Antibody mutations against a bacterial PIN domain protein

The target is a bacterial PIN domain-containing protein. The site spans several helices and neighboring loops, mixing nonpolar and charged side chains. The binder is an antibody Fv.

Target sequence: MAFLLDSNIIIYSYSSEYEYLRALIVDESCIVSEISRVEVLGYHKLKKEEEKYVKDVFKYAPIIVPDEDVFDRAIEIRKKYNLKLGDSLIAATASVHDLEIYTRNLGDFERVIGLKCFNPIH

Starting design: VH: EVQLVQSGAEVKKPGASVKVSCKASGYTLTDYAMHWVRQAPGQGLEWIGGISPKYRITYYRRKFQGRVTMTADTSTSTVYMELSSLRSEDTAVYYCARVLFKSFSLRSGIAYWGQGTLVTVSS VL: DVQVTQSPSSLSASVGDRVTITCRSSQSLLFLGVKNMLSWYLHKPGKAPQLLIYDASNRASGVPDRFSGSGSGTDFTLTISSLQPEDFATYYCLQSFSWPQTFGQGTKVEIK

The predicted pose of the binder on its target:
């Protein structure tokens, strides 16, 4: 089953503490979103080493560009569950494309009915 | 049984276009990325580009950028490669090839190849 | 572009010989310290190429045990432990680490 990485999983995979998450990024079923590319690479405190690493991740992984269906679903999700904008877009991407979300934030994503979630952090 | 059946040989003049088809069977087209690779006479294998059909994500080698278009028709389980502004050096056997694992990534190993399509470009 | 260079360009060997083919990359193909993005192919005239090894060392389904891949980073080896008459072919490595993906120039294996 294909899975979608939440932005924070990508960030954590840089650190030595969560280095085991890199196996997820190279997994054949891994997908990322352009929403996550904006969130991660657009962070104003991103260090040079981290920037190079995450650029490589986004050059490697298959990237979904959100379309009208994703935005329409994100509007519904945000209104119904009061998720932040980025989380609503990630949840909508997973819902529209039938993907499991890999996230540390199960509390917010599990509230979305029909959404499959998994926390890959030990 | 995965099978990729390509359209027949083509003879073209310089400046024309060619569109090669690759009909897939034995699997769901949108579940796997597809590559195009060619071999000119007496030469090695050359990667042209590829498509992930579900999202129509495409990558093209720079030397082909602007001349090549890869598309997919899920209703007929067929991918296409169109190469325009043909030159004599484009004479080659063109292969479609599917990745090994269910993946939207073109980085997965190429496993299942079509029979090849000879495109000859001559005056 | 990442260059991959095979050695030798051709070789002759007898049935039963151990054959090694090397592929050297202009930069490391080890992505994130986890996955070597290199594969090996067999290609016979008039036939489609056949995948032998993916991710540097994993034998594809249906490929005989005599084929093995090894190496990491920039240096990779395809080994045929006991050459058979059907192994008479041209062999290619392919890097999939960066765009464009690139094949090695090929190694022609001739049986004598």
């Amino acid at each position: 089953m294909a899975f979608l990485l939440d932005s924070n999983i990508i960030i954590y995979s840089y650190s030595s503490e969560y280095e085991y998450l890199r196996a997820l990024i190279v997994d054949e079923s891994c997908i990322v979103s352009e929403i996550s590319r904006v969130e991660v690479l657009g962070y104003h405190k991103l260090k040079k080493e981290e920037e190079k690493y995450v650029k490589d991740v986004f050059k490697y992984a298959p990237i979904i560009v959100p379309d009208e269906d994703v935005f329409d679903r994100a509007i519904e999700i945000r209104k119904k569950y009061n998720l932040k904008l980025g989380d609503s877009l990630i949840a909508a991407t997973a819902s529209v494309h039938d993907l499991e979300i890999y996230t540390r934030n199960l509390g917010d994503f599990e509230r979305v009915i029909g959404l499959k979630c998994f926390n890959p952090i030990h | 049984e995965v099978q990729l059946v390509q359209s027949g040989a083509e003879v073209k003049k310089p400046g024309a276009s060619v569109k090669v088809s690759c009909k897939a069977s034995g699997y769901t087209l949108t579940d796997y990325a597809m590559h195009w690779v060619r071999q000119a006479p007496g030469q090695g294998l050359e990667w042209i580009g590829g498509i992930s059909p579900k999202y129509r994500i495409t990558y093209y080698r720079r030397k082909f950028q602007g001349r090549v278009t890869m598309t997919a028709d899920t209703s007929t389980s067929t991918v296409y490669m169109e190469l325009s502004s043909l030159r004599s050096e484009d004479t080659a056997v063109y292969y479609c090839a599917r990745v090994l694992f269910k993946s939207f990534s073109l980085r997965s190993g190429i496993a299942y190849w079509g029979q090849g399509t000879l495109v000859t470009v001559s005056s | 572009d990442v260059q991959v260079t095979q050695s030798p360009s051709s070789l002759s060997a007898s049935v039963g010989d151990r054959v090694t083919i090397t592929c050297r990359s202009s930069q490391s193909l080890l992505f994130l310290g986890v996955k070597n993005m290199l594969s090996w192919y067999l290609h016979k005239p008039g036939k489609a190429p056949q995948l032998l090894i993916y991710d540097a060392s994993n034998r594809a389904s249906g490929v005989p045990d005599r084929f093995s891949g090894s190496g990491s980073g920039t240096d990779f080896t395809l080994t045929i432990s006991s050459l058979q008459p059907e192994d008479f072919a041209t062999y290619y490595c392919l890097q999939s680490f960066s765009w464009p993906q690139t094949f090695g120039q090929g190694t022609k294996v001739e049986i004598k």

Binder residues are marked HC (heavy chain) or LC (light chain), and unmarked residues belong to the target. Numbering runs sequentially along each chain. However plausible, the structures and binding effects here are computed, not measured. Each trial is compared with the baseline, the best design up to that point.

1. Would HC K54L be a step backward for this binder? No, the prediction is more like standing still. The lysine in CDR-H2 only grazes target H97, and leucine makes no lasting contact, so there seems little to lose. Elsewhere, LC L32 shifts from R22 to V26. The starting design remains the baseline.

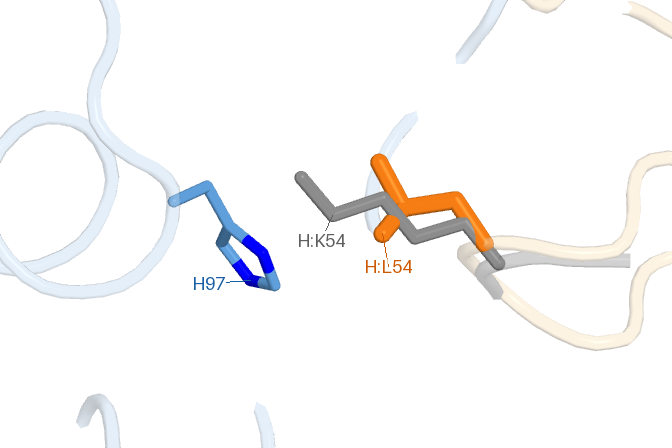
HC K54L near target H97, with the old side chain in gray, the new one in orange and the target residue in blue. Here and below, any dashes link polar atoms that lie close in one sampled model; only those that persist from model to model count as bonds in the text.

2. Does HC S105L weaken binding? Yes, it is predicted to. Serine and leucine both rest against P62 from CDR-H3, but with leucine present, nearby HC S103 loses a hydrogen bond to the E28 side chain. The added bulk may disturb how the loop sits. Serine stays.

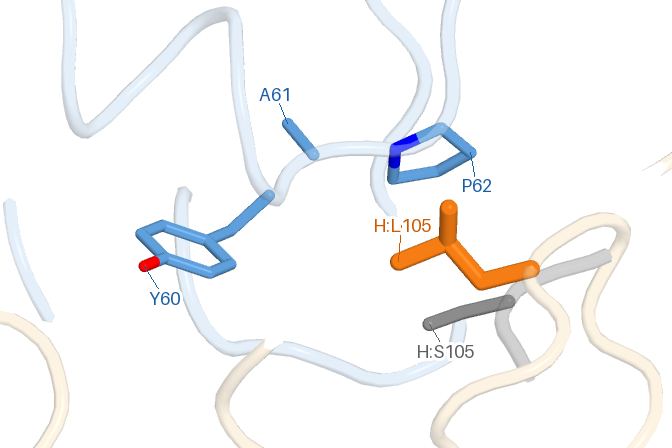
HC S105L beside target Y60, A61 and P62.

3. Does LC F31L/L32M leave affinity intact? No, predicted affinity drops. In the baseline's CDR-L1, LC F31 lies against V26, D56 and Y60, while LC L32 meets R22, I25 and Y53. The variant cannot be placed reliably on the target, so its contacts offer no explanation and neither mutation can be singled out. Both are dropped.

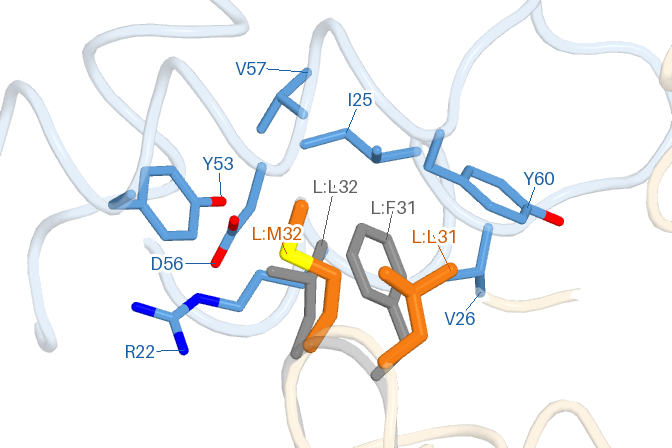
LC F31L/L32M with target R22, I25, V26, Y53, D56 and Y60.

4. True or false: the HC S103G/LC L38V variant binds less tightly than the baseline. False; modelled binding is roughly equal. Glycine gives up the serine's hydrogen bonds to E28, but neighboring HC F104 gains a backbone-to-backbone bond with that residue, which may compensate. HC I57 takes over from HC S105 against P62, and LC position 38 has no stable contact before or after. Neither mutation is adopted here.

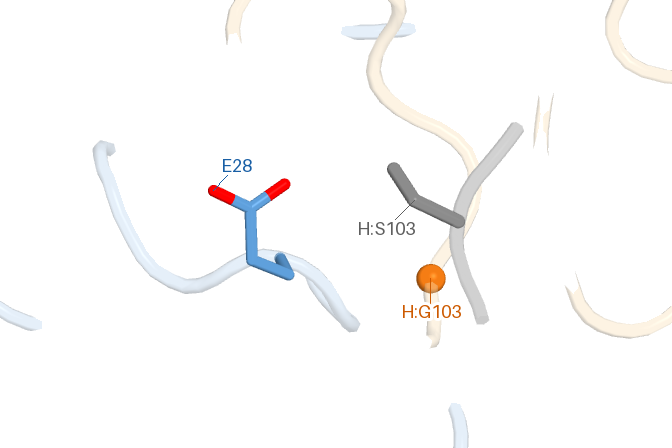
HC S103G next to target E28.

5. If HC Y55F were adopted, would it be worth keeping? Yes, predicted binding improves. The CDR-H2 tyrosine sits against I64 and H97, and phenylalanine keeps both while also reaching I31. The two differ only by a hydroxyl, which is probably unwelcome on this largely nonpolar patch. HC Y55F joins the baseline.

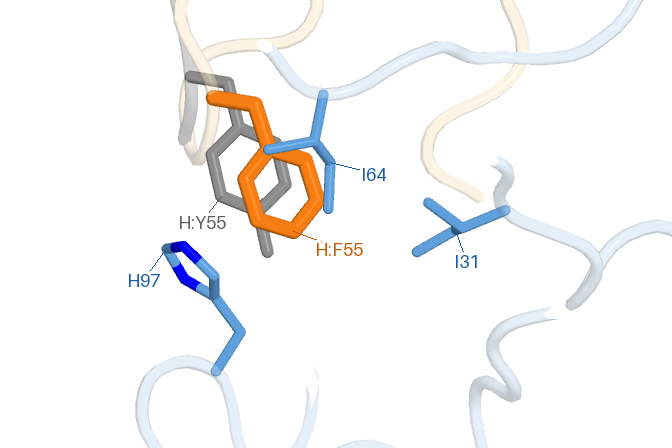
HC Y55F with target I31, I64 and H97.

6. Would LC L32E be a step backward? Yes, computed binding worsens. Glutamate keeps the leucine's contacts with R22 and Y53 and even forms a salt bridge to R22, but it loses I25 and brings a negative charge close to D56. Repulsion and the loss of a nonpolar side chain likely outweigh the bridge, even though LC F31 now reaches I25. Leucine stays.

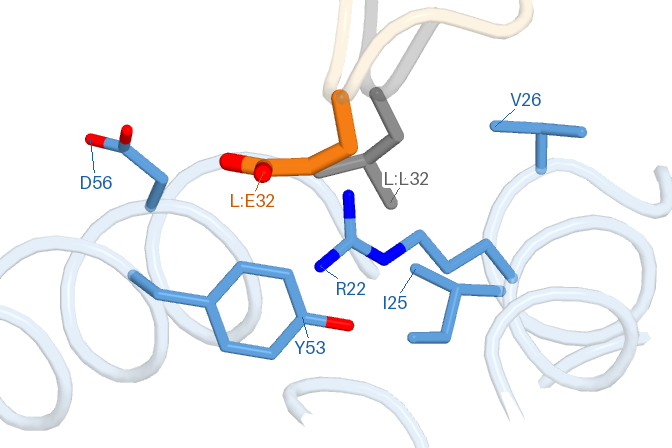
LC L32E among target R22, I25, V26, Y53 and D56.

7. Does HC F55I weaken binding? No, predicted binding looks unaffected. Isoleucine holds on to I64 and H97 but lets go of I31. Meanwhile, HC R56 gains a salt bridge to D67 and LC L32 touches V26, which may offset that loss. A nonpolar side chain apparently can serve here without being aromatic. With no clear gain, the baseline keeps phenylalanine.

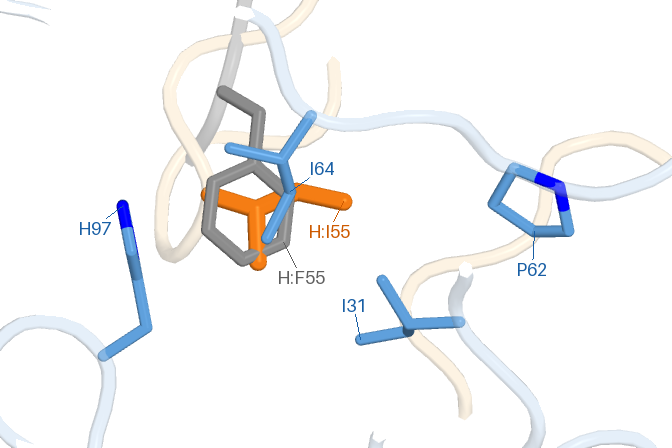
HC F55I with target I31, P62, I64 and H97.

8. Does HC F55L/S108D leave affinity intact? No, it is expected to fall. Leucine retains I31 and I64 but loses H97. In CDR-H3, aspartate replaces the serine's hydrogen bond to E28 with a negative charge beside that acidic residue. Repulsion is a plausible cost, though it cannot be separated from the leucine's effect. Neither mutation is kept.

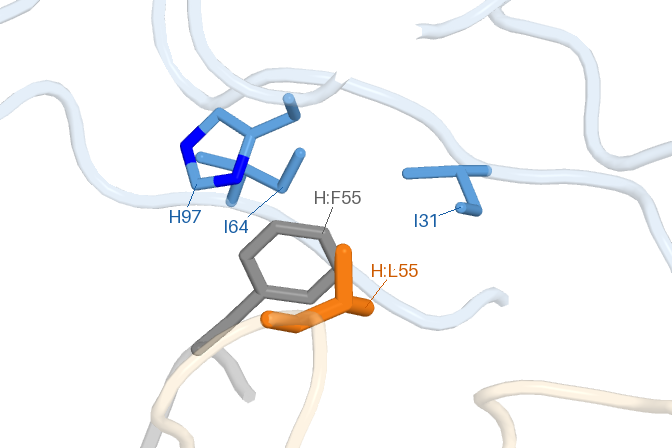
HC F55L with target I31, I64 and H97.

9. True or false: the HC K54N variant binds less tightly than the baseline. True, according to the prediction. Asparagine, like lysine, only brushes H97, so the contacts do not explain the decline. Lost charge alone is a poor explanation too, since leucine is tolerated here in trial 1. Lysine stays.

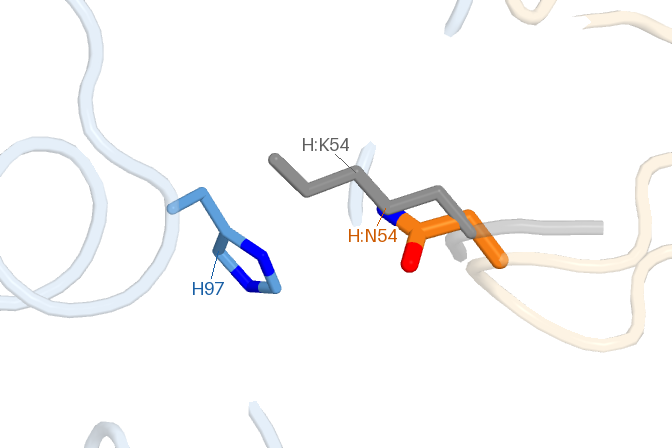
HC K54N near target H97.

10. Would HC R107L be worth keeping for binding purposes? No, modelled binding declines. This CDR-H3 arginine lies against Y60 and hydrogen-bonds to the backbone of K59 and Y60. Leucine preserves only the packing. HC S105 gains a bond to the Y60 backbone and HC F104 reaches P62, while LC L32 loses R22. The end of this target helix may prefer a positively charged partner, as exposed backbone carbonyls often do. Arginine stays.

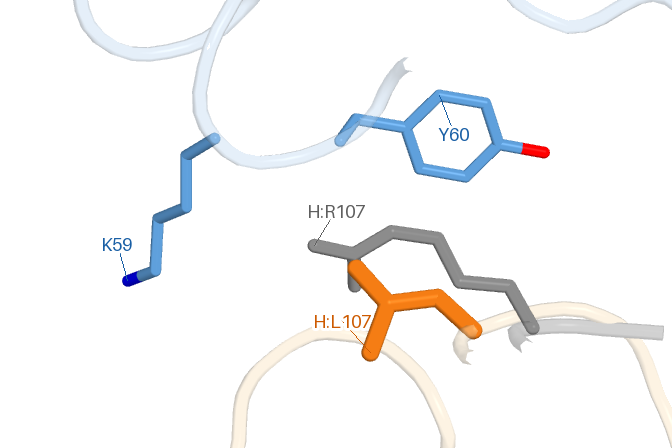
HC R107L beside target K59 and Y60.

11. Would HC F104I/S105Y set the binder back? Yes, predicted binding worsens. The phenylalanine spans A2 and I31, whereas isoleucine reaches only I31. Tyrosine meets P62 just as serine does, finding no new partner for its ring. Reduced coverage, extra bulk or both could be responsible. The baseline is unchanged.

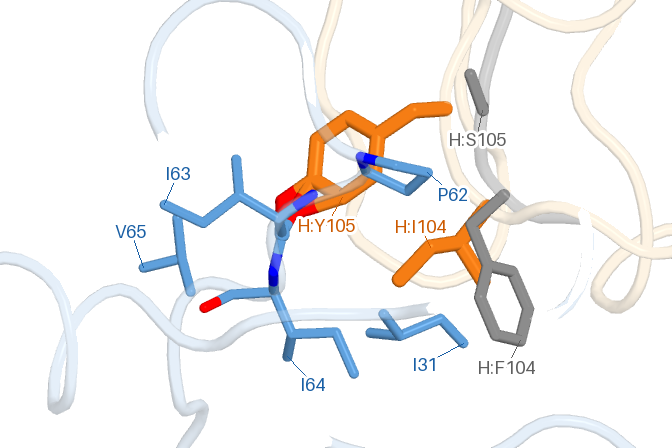
HC F104I/S105Y near target I31, P62, I63 and I64, with the old binder laid onto the new pose.

12. Does HC R107K weaken binding? No, computed binding is about the same. Lysine stays against Y60 without the arginine's backbone hydrogen bonds, and HC F104 picks up P62. Leucine loses those same bonds and fares worse, which suggests that positive charge matters more here than the particular bonds. The baseline retains arginine.

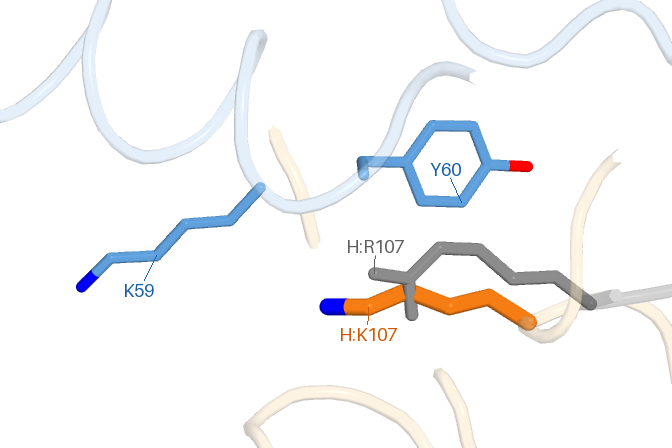
HC R107K beside target K59 and Y60.

13. Does LC F31Y/V34M leave affinity intact? Yes, predicted affinity holds. Tyrosine keeps the phenylalanine's contacts with V26 and Y60, and methionine extends the valine's reach from V26 to R22 and A23 as well. However, LC L32 trades R22 for V26, and HC R107 loses its bond to the K59 backbone. Gains and losses may cancel, and the pair is not carried forward.

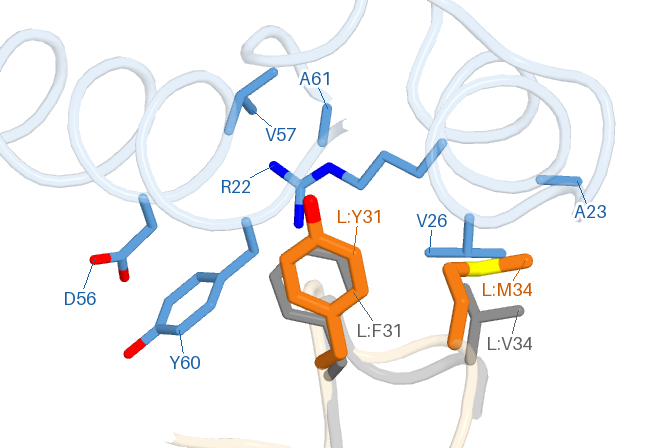
LC F31Y/V34M with target R22, A23, V26, D56 and Y60.

14. True or false: the HC S52I/S103G variant binds less tightly than the baseline. False; it is predicted to bind far more tightly. In CDR-H2, isoleucine reaches P62 where serine has no lasting contact. In CDR-H3, glycine again gives up the serine's bonds to E28, while HC F104 bonds backbone to backbone with E28 and settles against S29. HC S105 leaves P62, HC S108 loses its bond to E28, and LC K35 loses its bond to the V26 backbone. New nonpolar contact and a reseated loop may together outweigh those losses. The glycine brings no gain in trial 4, but its partner mutation and baseline differ there, so neither mutation earns sole credit. Both enter the baseline.

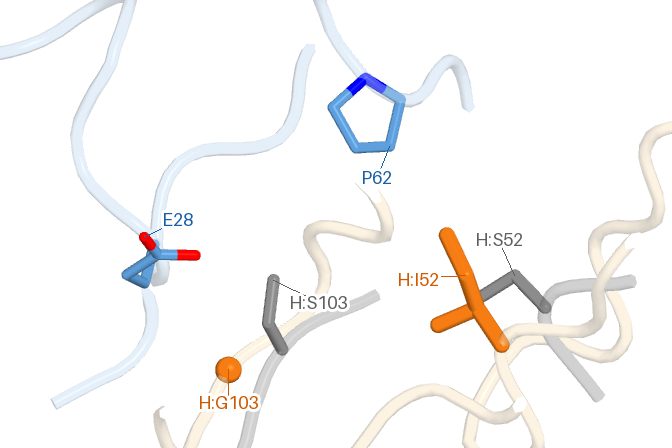
HC S52I/S103G with target E28 and P62.

15. If HC S105F were adopted, would it be worth keeping? No, predicted binding declines sharply. The serine now rests against E28, as does the phenylalanine replacing it, and HC F104 gains P62. These contacts do not account for so large a drop. Still, the leucine and tyrosine variants also fare worse, suggesting that this position has little room for bulk. Serine stays.

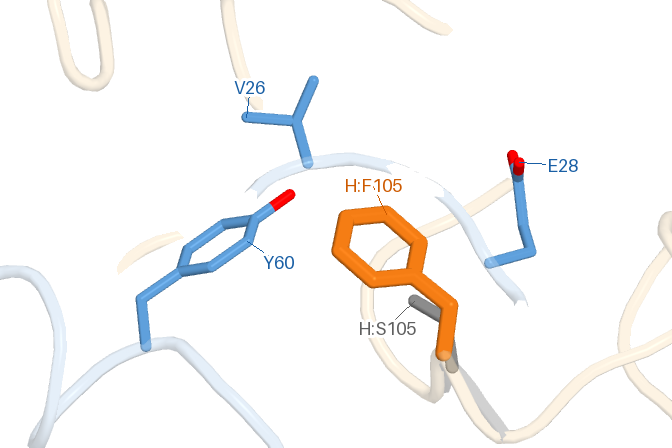
HC S105F near target V26, E28 and Y60.

16. Would LC M37F be a step backward? No, it is a predicted step forward. Methionine and phenylalanine both meet Y60 from CDR-L1, but now LC F97 in CDR-L3 joins in, and HC F104 reaches L99. HC I52 slips off P62, and HC R107 loses its bond to the K59 backbone. A fuller aromatic enclosure of Y60 plausibly more than repays these losses. LC M37F is kept.

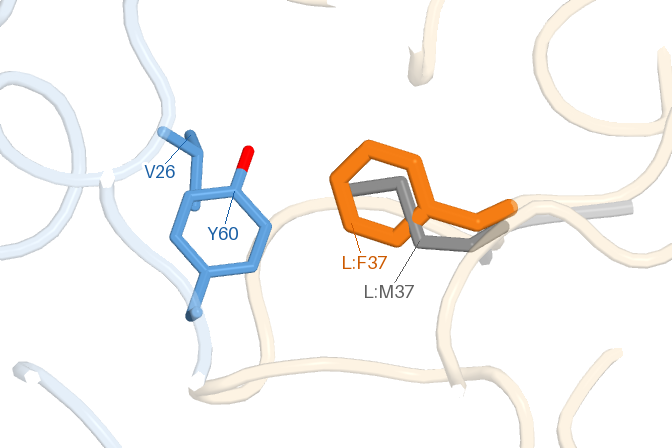
LC M37F with target V26 and Y60.

The best design overall carries HC S52I/Y55F/S103G and LC M37F. It is predicted to bind far better than the starting design, and its interface is modelled with confidence.

Final design: VH: EVQLVQSGAEVKKPGASVKVSCKASGYTLTDYAMHWVRQAPGQGLEWIGGIIPKFRITYYRRKFQGRVTMTADTSTSTVYMELSSLRSEDTAVYYCARVLFKGFSLRSGIAYWGQGTLVTVSS VL: DVQVTQSPSSLSASVGDRVTITCRSSQSLLFLGVKNFLSWYLHKPGKAPQLLIYDASNRASGVPDRFSGSGSGTDFTLTISSLQPEDFATYYCLQSFSWPQTFGQGTKVEIK

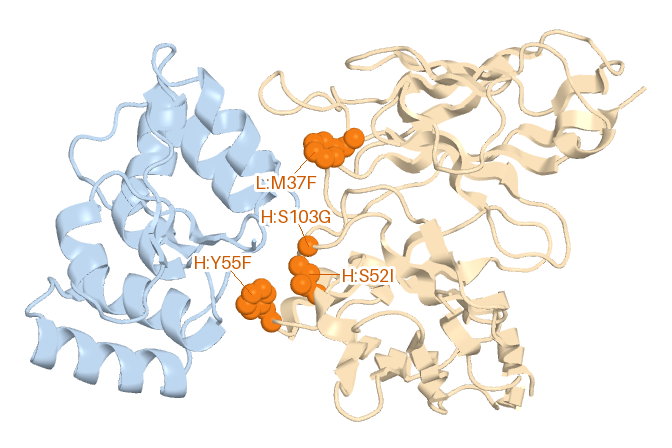
The whole final complex, with the target in pale blue, the binder in pale orange and the side chains that differ from the start as orange spheres.

What, then, does this target want from a binder? The predictions favor nonpolar coverage of several patches. Target Y60 suits aromatic neighbors, here LC F31, LC F37 and LC F97, along with arginine or lysine at HC position 107. The surface around I25, V26 and Y53 takes the hydrophobic LC L32 and LC V34. Near I64 and H97, HC position 55 does well with phenylalanine or isoleucine, while HC F104 covers A2, S29, I31 and L99.

Target E28 supplies a polar anchor, through a salt bridge with LC K35 and a backbone hydrogen bond with HC F104. The favored arrangement pairs glycine at HC position 103 with isoleucine at HC position 52, although that isoleucine has no steady contact in the final model.

The predictions argue against bulk at HC position 105, leucine at HC position 107 and, for unclear reasons, asparagine at HC position 54. They also discourage acidic side chains near D56 and, less certainly, near E28.